# Nanobody side chains against a mycobacterial DUF1330 protein

The starting design is a nanobody set against a largely helical face of its target, a DUF1330 domain-containing protein from Mycobacteriaceae.

Target sequence: MHIVPTPQAAEAMVTAMPPGPFVMLNLYRIREVADYSANPELAPPAPVSGRELFERYAAGMESALAKVGAERVFVADAGGCFIGPPEERWDVIQFVRYPSLEAFIALMSSEQVQADLPHRFAMLEDSRVIPMAERPLA

Starting nanobody: DVQLVESGGGVVQPGGSLRLSCVASGYGVRALVFGWYRQAPGKEREKVAHITPLGIADYADSAKGRFTISRDESKNTVYLQMNSLRPEDTAAYYCRASYLMGPPKYWGQGTLVTVSS

Predicted complex (target, then binder):
């Protein structure tokens, strides 16, 4: 289960990643039911599906992305692998383009994102967040 | 893990200045977001400022134009320069650190600032 960066990965990003534009790959495995056991004070009165919570989270994130000049450039529903381990599943895949590393860090440090993190932890069973250098199509 | 030690608090007259320091030690401190928070008696703790690993600062409205947050990577130290101090700035000041997207938050023990004539 990987829903937060390690200190090592975070430090590598800050110290070694080029400052210019990049695309962030997001792979999400979403819980059937949101799990607020780590933050019970934030739990809704009735159980909510992880997918419903994800859609609310994603809708709220649109304005936060715009504030730093970032944009969602691809989103898709997905499932099991055609080639890969038979148990591997990713429910949503999205790409977010950031104008700079500075913009990504500003977003992640913002009050809105920090307030939303417990909900992100409640809805995700697993994730991958991978920075990518976009290559021109030739 | 990460430990934070604040210093630089004290008693100062209105209009005066103080410089608070927060020395960080531990693993991964270079990737931390640092903040200064304050708590006046009978009030809730409130953000004063934060600074990202790349040095980008953000300020509460009450601090803009009077306070400056900065970081010195060679000393693992974060500063809050407080100018034009007023009695309503009287509070315990706390250093806070957090990882990007991480739940662990670290707090110092605080340093007291008193602004009075």
């Amino acid at each position: 289960m990987h829903i937060v960066p390690t200190p090592q990965a975070a430090e590598a990003m800050v110290t070694a990643m080029p400052p210019g534009p990049f695309v962030m790959l997001n792979l999400y495995r979403i819980r059937e039911v949101a799990d607020y056991s780590a933050n019970p004070e934030l739990a809704p009165p009735a159980p909510v599906s992880g997918r419903e919570l994800f859609e609310r989270y994603a809708a709220g994130m649109e304005s936060a992305l715009a504030k730093v000049g970032a944009e969602r450039v691809f989103v898709a529903d997905a499932g099991g692998c055609f080639i890969g381990p038979p148990e591997e599943r990713w429910d949503v895949i999205q790409f977010v383009r950031y104008p700079s590393l500075e913009a990504f860090i500003a977003l992640m440090s913002s009050e809105q994102v920090q307030a939303d993190l417990p909900h992100r932890f409640a809805m995700l069973e697993d994730s991958r967040v991978i920075p990518m250098a976009e290559r021109p199509l030739a | 893990d990460v430990q934070l030690v604040e210093s630089g608090g004290g008693v100062v007259q209105p209009g005066g200045s103080l410089r608070l320091s927060c020395v960080a030690s531990g693993y991964g401190v270079r990737a931390l977001v640092f903040g200064w928070y304050r708590q006046a008696p009978g009030k809730e703790r409130e953000k004063v400022a934060h600074i990202t690993p790349l040095g980008i600062a953000d300020y509460a409205d009450s601090a803009k134009g009077r306070f400056t947050i900065s970081r010195d990577e060679s000393k693992n130290t974060v500063y809050l320069q407080m100018n034009s101090l007023r009695p309503e700035d009287t509070a315990a000041y706390y250093c806070r650190a957090s990882y990007l997207m991480g739940p662990p938050k670290y707090w110092g023990q605080g340093t007291l600032v008193t602004v009075s004539s």

Residues are numbered sequentially along each chain, without an antibody numbering scheme. Every structure and every shift in binding described here is computed, not measured.

The binder's CDR1 lies along the target's N-terminal helix at P7, A10 and E11. CDR2 covers target V14, L101, E102 and I105, while CDR3 reaches target P5, P7, I105, M108 and F121. Framework K47 forms a salt bridge with target E111. Each trial makes one change to the incumbent, the best design so far.

## 1. I56P

Q: Binder I56, in CDR2, rests against target E102. I need a binder at least as good as the incumbent. Does I56P clear that bar?

A: Yes, it is predicted to roughly match it, and the incumbent stays. Proline makes no lasting contact with the target, which suggests that isoleucine gains little from lying beside an acid.

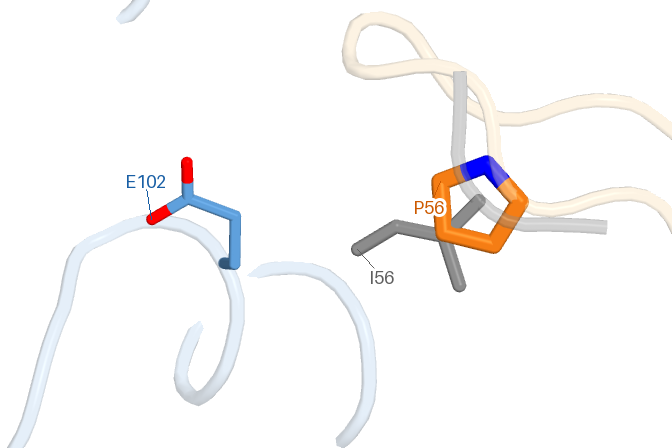
I56P beside target E102, with the old side chain gray, the new one orange and target residues blue. Dashes in these pictures mark polar contacts in a single prediction; the description keeps to bonds found in a majority of the models.

## 2. G102I

Q: Binder G102, in CDR3, only grazes target V4 and L117. Does G102I sacrifice binding strength?

A: No, predicted strength is preserved, but the change is not kept. Isoleucine meets target P5 and P7, and binder L100 and M101 pick up target S109 and L117, respectively. These added contacts bring no clear benefit.

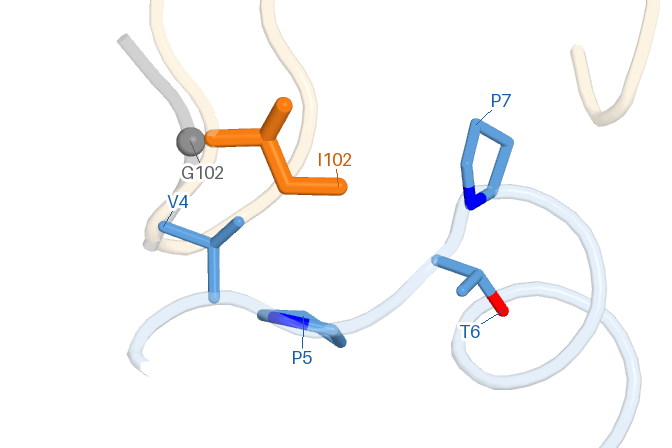
G102I with target V4, P5, T6 and P7.

## 3. P53Y

Q: Binder P53, in CDR2, sits against target V14. If P53Y were the only difference from the incumbent, would binding remain the same?

A: No, it is predicted to decrease. The variant cannot be placed reliably, so its contacts are unknown. Tyrosine may be too bulky here, or the loop may need proline's rigidity.

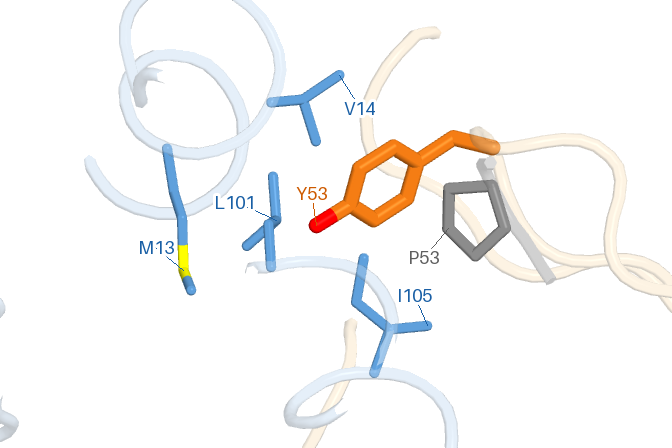
P53Y with target M13, V14, L101 and I105.

## 4. I56L

Q: Binder I56 still leans on target E102. Does I56L give a binder at least as good as the incumbent?

A: Yes, the two are about level in the prediction, so I56 stays. Leucine only brushes target E102 and A106. Reshaping a hydrophobic side chain seems to matter little here.

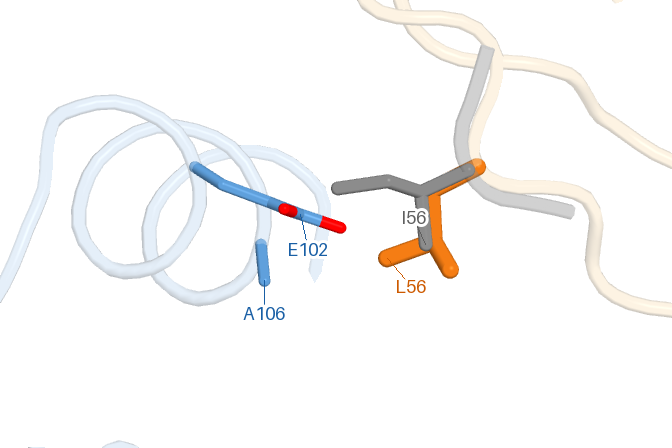
I56L with target E102 and A106.

## 5. S98R

Q: Binder S98, in CDR3, has no stable contact with the target. Does S98R sacrifice binding strength?

A: No, predicted strength improves, and this variant becomes the incumbent. Arginine hydrogen-bonds to the backbone of target S109 and lies against Q114. Binder M101 also gains target L117, while binder T52 loses target I105. Arginine's length probably lets it reach a backbone carbonyl near a helix end, beyond serine's range.

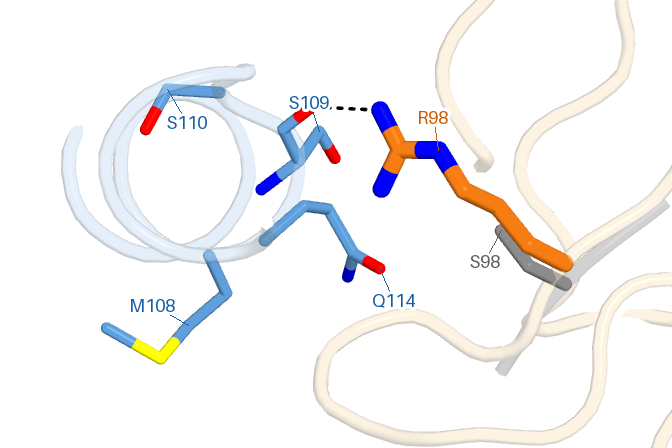
S98R with target M108, S109, S110 and Q114.

## 6. L100K

Q: Binder L100, in CDR3, nestles against target I105 and M108, and its backbone hydrogen-bonds to target Q114. With L100K as the only difference, would binding remain the same?

A: No, it is predicted to fall sharply. No dependable binding arrangement emerges. A likely reason is that lysine brings a charge, costly to strip of water, onto a hydrophobic patch.

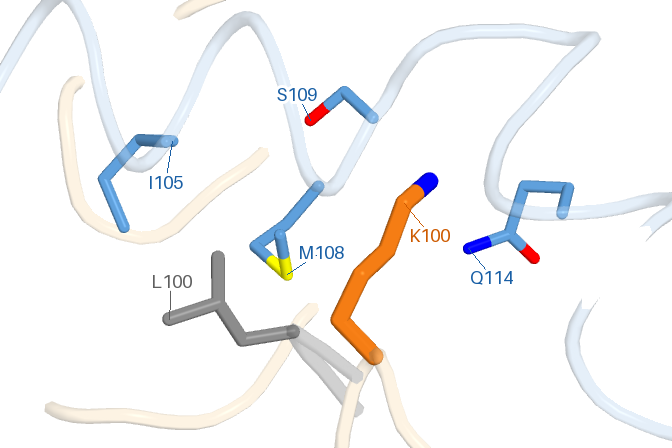
L100K with target I105, M108, S109 and Q114.

## 7. I56R

Q: Binder I56 contacts target E102. I need to equal the incumbent or better. Does I56R clear that bar?

A: Yes, it is predicted to surpass it, and the new incumbent carries both S98R and I56R. Arginine forms a salt bridge with target E102 and contacts A106, while binder M101 gains target V4. Pairing with the acid, which isoleucine, proline and leucine cannot do, probably explains the gain.

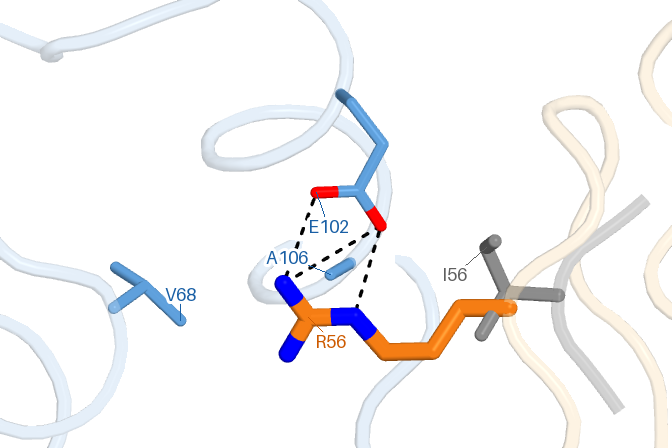
I56R with target V68, E102 and A106.

## 8. K105D

Q: Binder K105, in CDR3, makes no persistent contact with the target. Does K105D sacrifice binding strength?

A: Yes, predicted strength drops steeply. Aspartate makes no lasting contact either, and the scattered gains and losses elsewhere do not explain the result. Reversing the charge might disturb the loop or repel the target's glutamates from a distance.

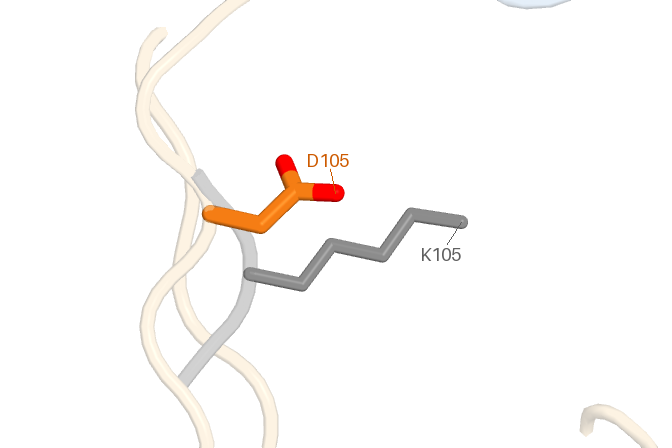
K105D, with no target residue close enough to be drawn.

## 9. L54R

Q: Binder L54, in CDR2, fits against target L101, E102 and I105. If L54R were the only difference, would binding remain the same?

A: No, a large decrease is predicted. Arginine keeps target E102 and I105, adding a salt bridge to E102 and a hydrogen bond to the V14 backbone. However, it loses target L101, and binder V33 and T52 leave target S109. The new polar bonds probably cannot repay the cost of putting a charge in a largely hydrophobic site.

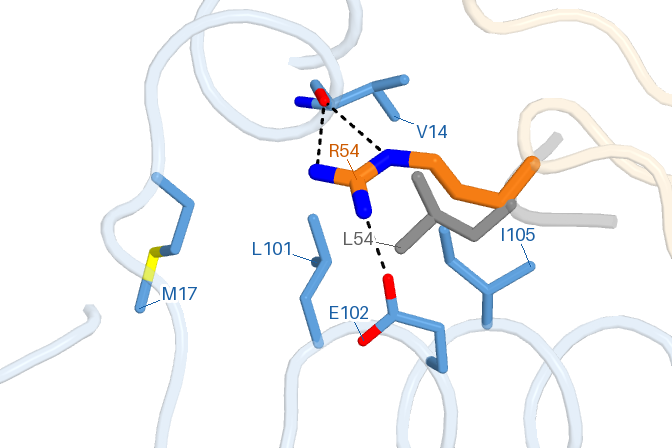
L54R with target V14, M17, L101, E102 and I105.

## 10. G28T

Q: Binder G28, in CDR1, skims target P7 and E11. Does G28T at least match the incumbent?

A: Yes, it is predicted to bind about as well, and the incumbent stays. Threonine contacts target P7, Q8 and E11, but binder R30 loses its backbone hydrogen bond to target E11 and binder L100 leaves target S109. The gains and losses may cancel.

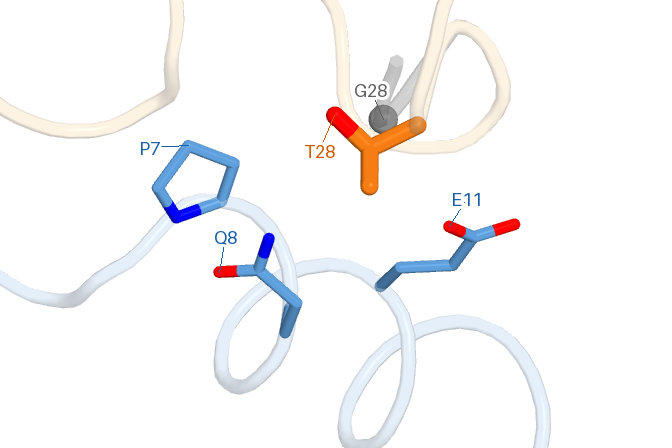
G28T with target P7, Q8 and E11.

## 11. Y27E

Q: Binder Y27, in CDR1, lies against target P7 and Q8 and hydrogen-bonds to Q8. Does Y27E sacrifice binding strength?

A: No, computed strength holds about steady, though the change is not adopted. Glutamate keeps both the contact with target P7 and the hydrogen bond to Q8, so the aromatic ring appears dispensable.

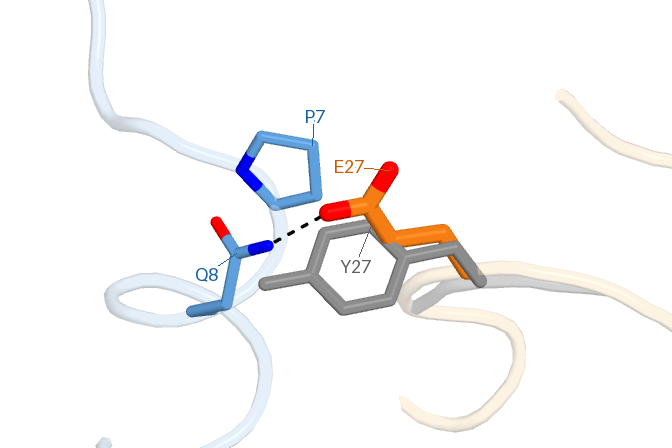
Y27E with target P7 and Q8.

## 12. R98Q

Q: Binder R98 hydrogen-bonds to the target's S109 backbone and contacts Q114. With R98Q as the only difference, would binding remain the same?

A: No, it is expected to weaken. Glutamine loses the hydrogen bond and scarcely reaches target Q114, and binder T52 and L100 come away from target S109. Polarity alone seems insufficient without arginine's reach or charge.

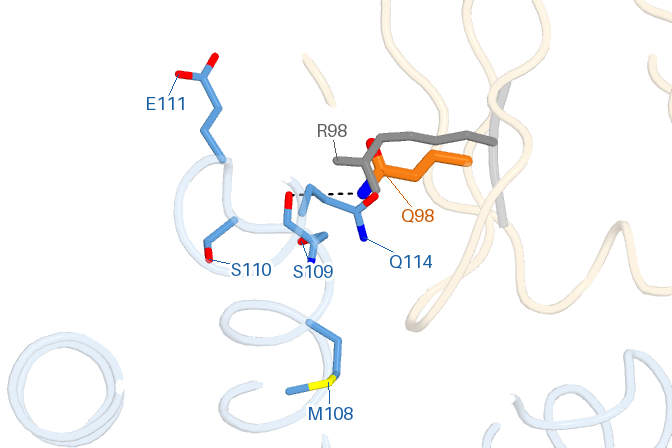
R98Q with target M108, S109, S110, E111 and Q114.

## 13. M101L

Q: Binder M101, in CDR3, is surrounded by target V4, P5, M108, V113, L117 and R120. I need a binder no worse than the incumbent. Does M101L clear that bar?

A: No, it is predicted to fall short. Leucine retains target P5, L117 and R120 but loses the rest, and binder L100 loses target M108 and S109. Methionine's longer, flexible chain probably fills this pocket better than a branched one.

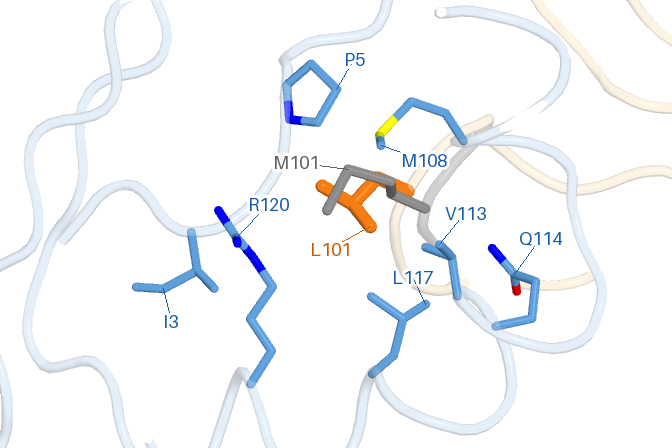
M101L with target I3, P5, M108, V113, Q114, L117 and R120.

## 14. A31G

Q: Binder A31, in CDR1, tucks against target A10 and E11. Does A31G sacrifice binding strength?

A: Yes, predicted strength declines. Glycine only brushes target A10, E11 and V14, and the backbone hydrogen bond to E11 shifts from binder R30 to G28. Removing the methyl group probably leaves a gap and loosens the loop.

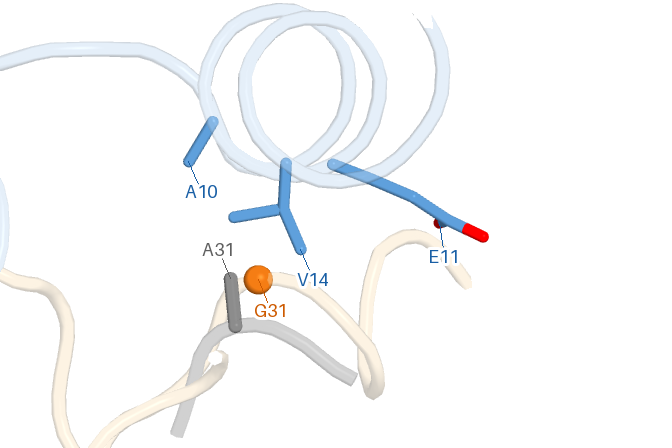
A31G with target A10, E11 and V14.

## 15. R30N

Q: Binder R30, in CDR1, lies along target E11 and T15, and its backbone hydrogen-bonds to E11. If R30N were the only difference, would binding remain the same?

A: No, it is predicted to decrease. Asparagine makes only glancing contact with target E11 and V14, and the hydrogen bond disappears. Arginine's long side chain may hold the loop in position for that bond.

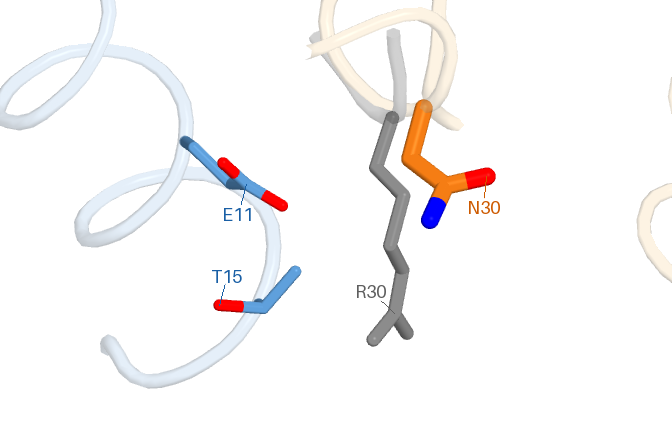
R30N with target E11 and T15.

## 16. R98L

Q: Binder R98 reaches target Q114 and bonds to the S109 backbone. Is the R98L variant at least as good as the incumbent?

A: No, it is predicted to be weaker. Leucine still contacts target Q114, but its side chain cannot hydrogen-bond to S109. New hydrogen bonds from CDR1 and CDR2 apparently do not compensate. As with serine and glutamine, the missing bond or positive charge is the likely deficit.

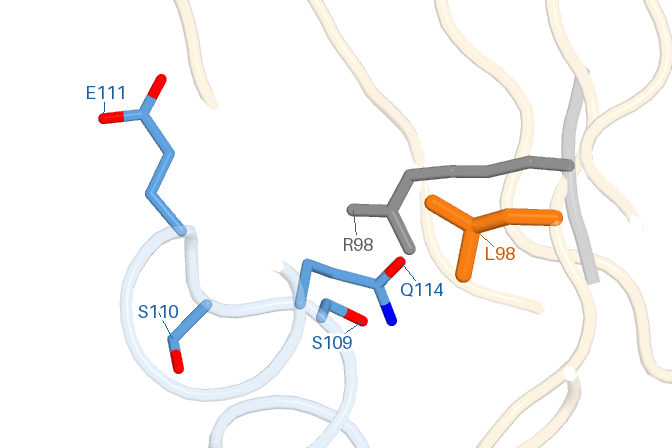
R98L with target S109, S110, E111 and Q114.

## 17. R30Y

Q: Binder R30 spans target E11 and T15, with a backbone hydrogen bond to E11. Does R30Y sacrifice binding strength?

A: Yes, strength is lost in the prediction. Tyrosine touches target E11 but gives up T15 and the hydrogen bond. Since both asparagine and tyrosine fall behind, arginine's flexible reach, or its charge near E11, probably matters more than bulk.

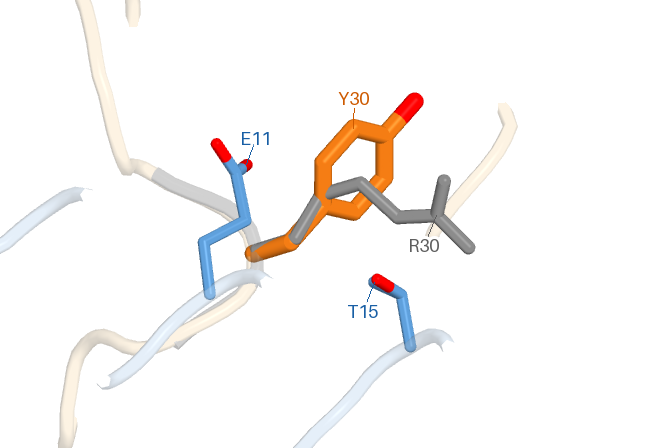
R30Y with target E11 and T15.

## 18. A31Y

Q: Binder A31 sits close against target A10 and E11. With A31Y as the only difference, would binding remain the same?

A: No, it is predicted to decrease. Tyrosine contacts target E11, V14 and T15 but leaves A10, and binder R30 loses its hold on target E11 and T15. Binder Y37 gains a hydrogen bond to target E111, yet the ring likely crowds its neighbor out. Alanine seems the best-fitting size of those tried.

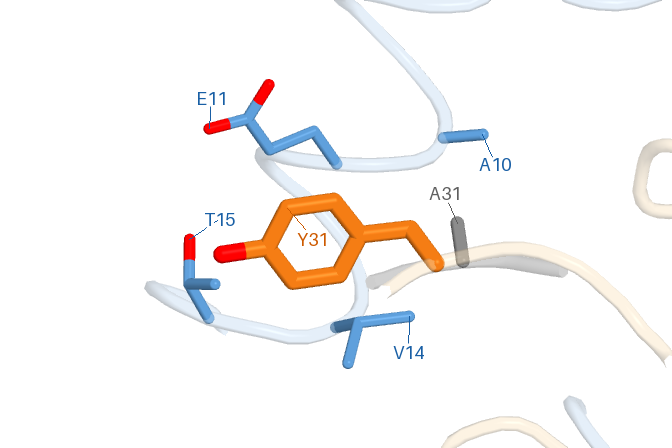
A31Y with target A10, E11, V14 and T15.

## What this target wants from a binder

The best design carries S98R and I56R. It is predicted to bind far better than the start, and its modelled interface is moderately confident.

Final nanobody: DVQLVESGGGVVQPGGSLRLSCVASGYGVRALVFGWYRQAPGKEREKVAHITPLGRADYADSAKGRFTISRDESKNTVYLQMNSLRPEDTAAYYCRARYLMGPPKYWGQGTLVTVSS

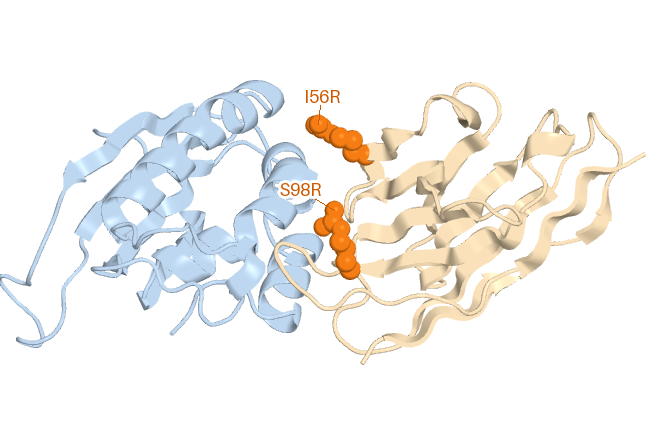
The final complex, with the target pale blue, the binder pale orange and the side chains that differ from the start as orange spheres.

The predictions favor a hydrophobic center. Binder L54 covers target L101 and I105, binder L100 meets target I105 and M108, and binder M101 fills the pocket running from target V4 to R120. Around that center they favor arginines: binder R56 pairs with target E102, R98 reaches the target's S109 backbone, and R30 lies along target E11 and T15. They also favor compact residues at binder A31 and P53. Binder positions 27, 28 and 102 tolerate the changes tried, without clear gain.

The predictions argue most strongly against a positive charge at binder 54 or 100, and against aspartate in place of binder K105, despite its lack of steady contact. They also disfavor tyrosine at binder 31 or 53, glycine at 31, leucine at 101, and each replacement tried for R30 and R98.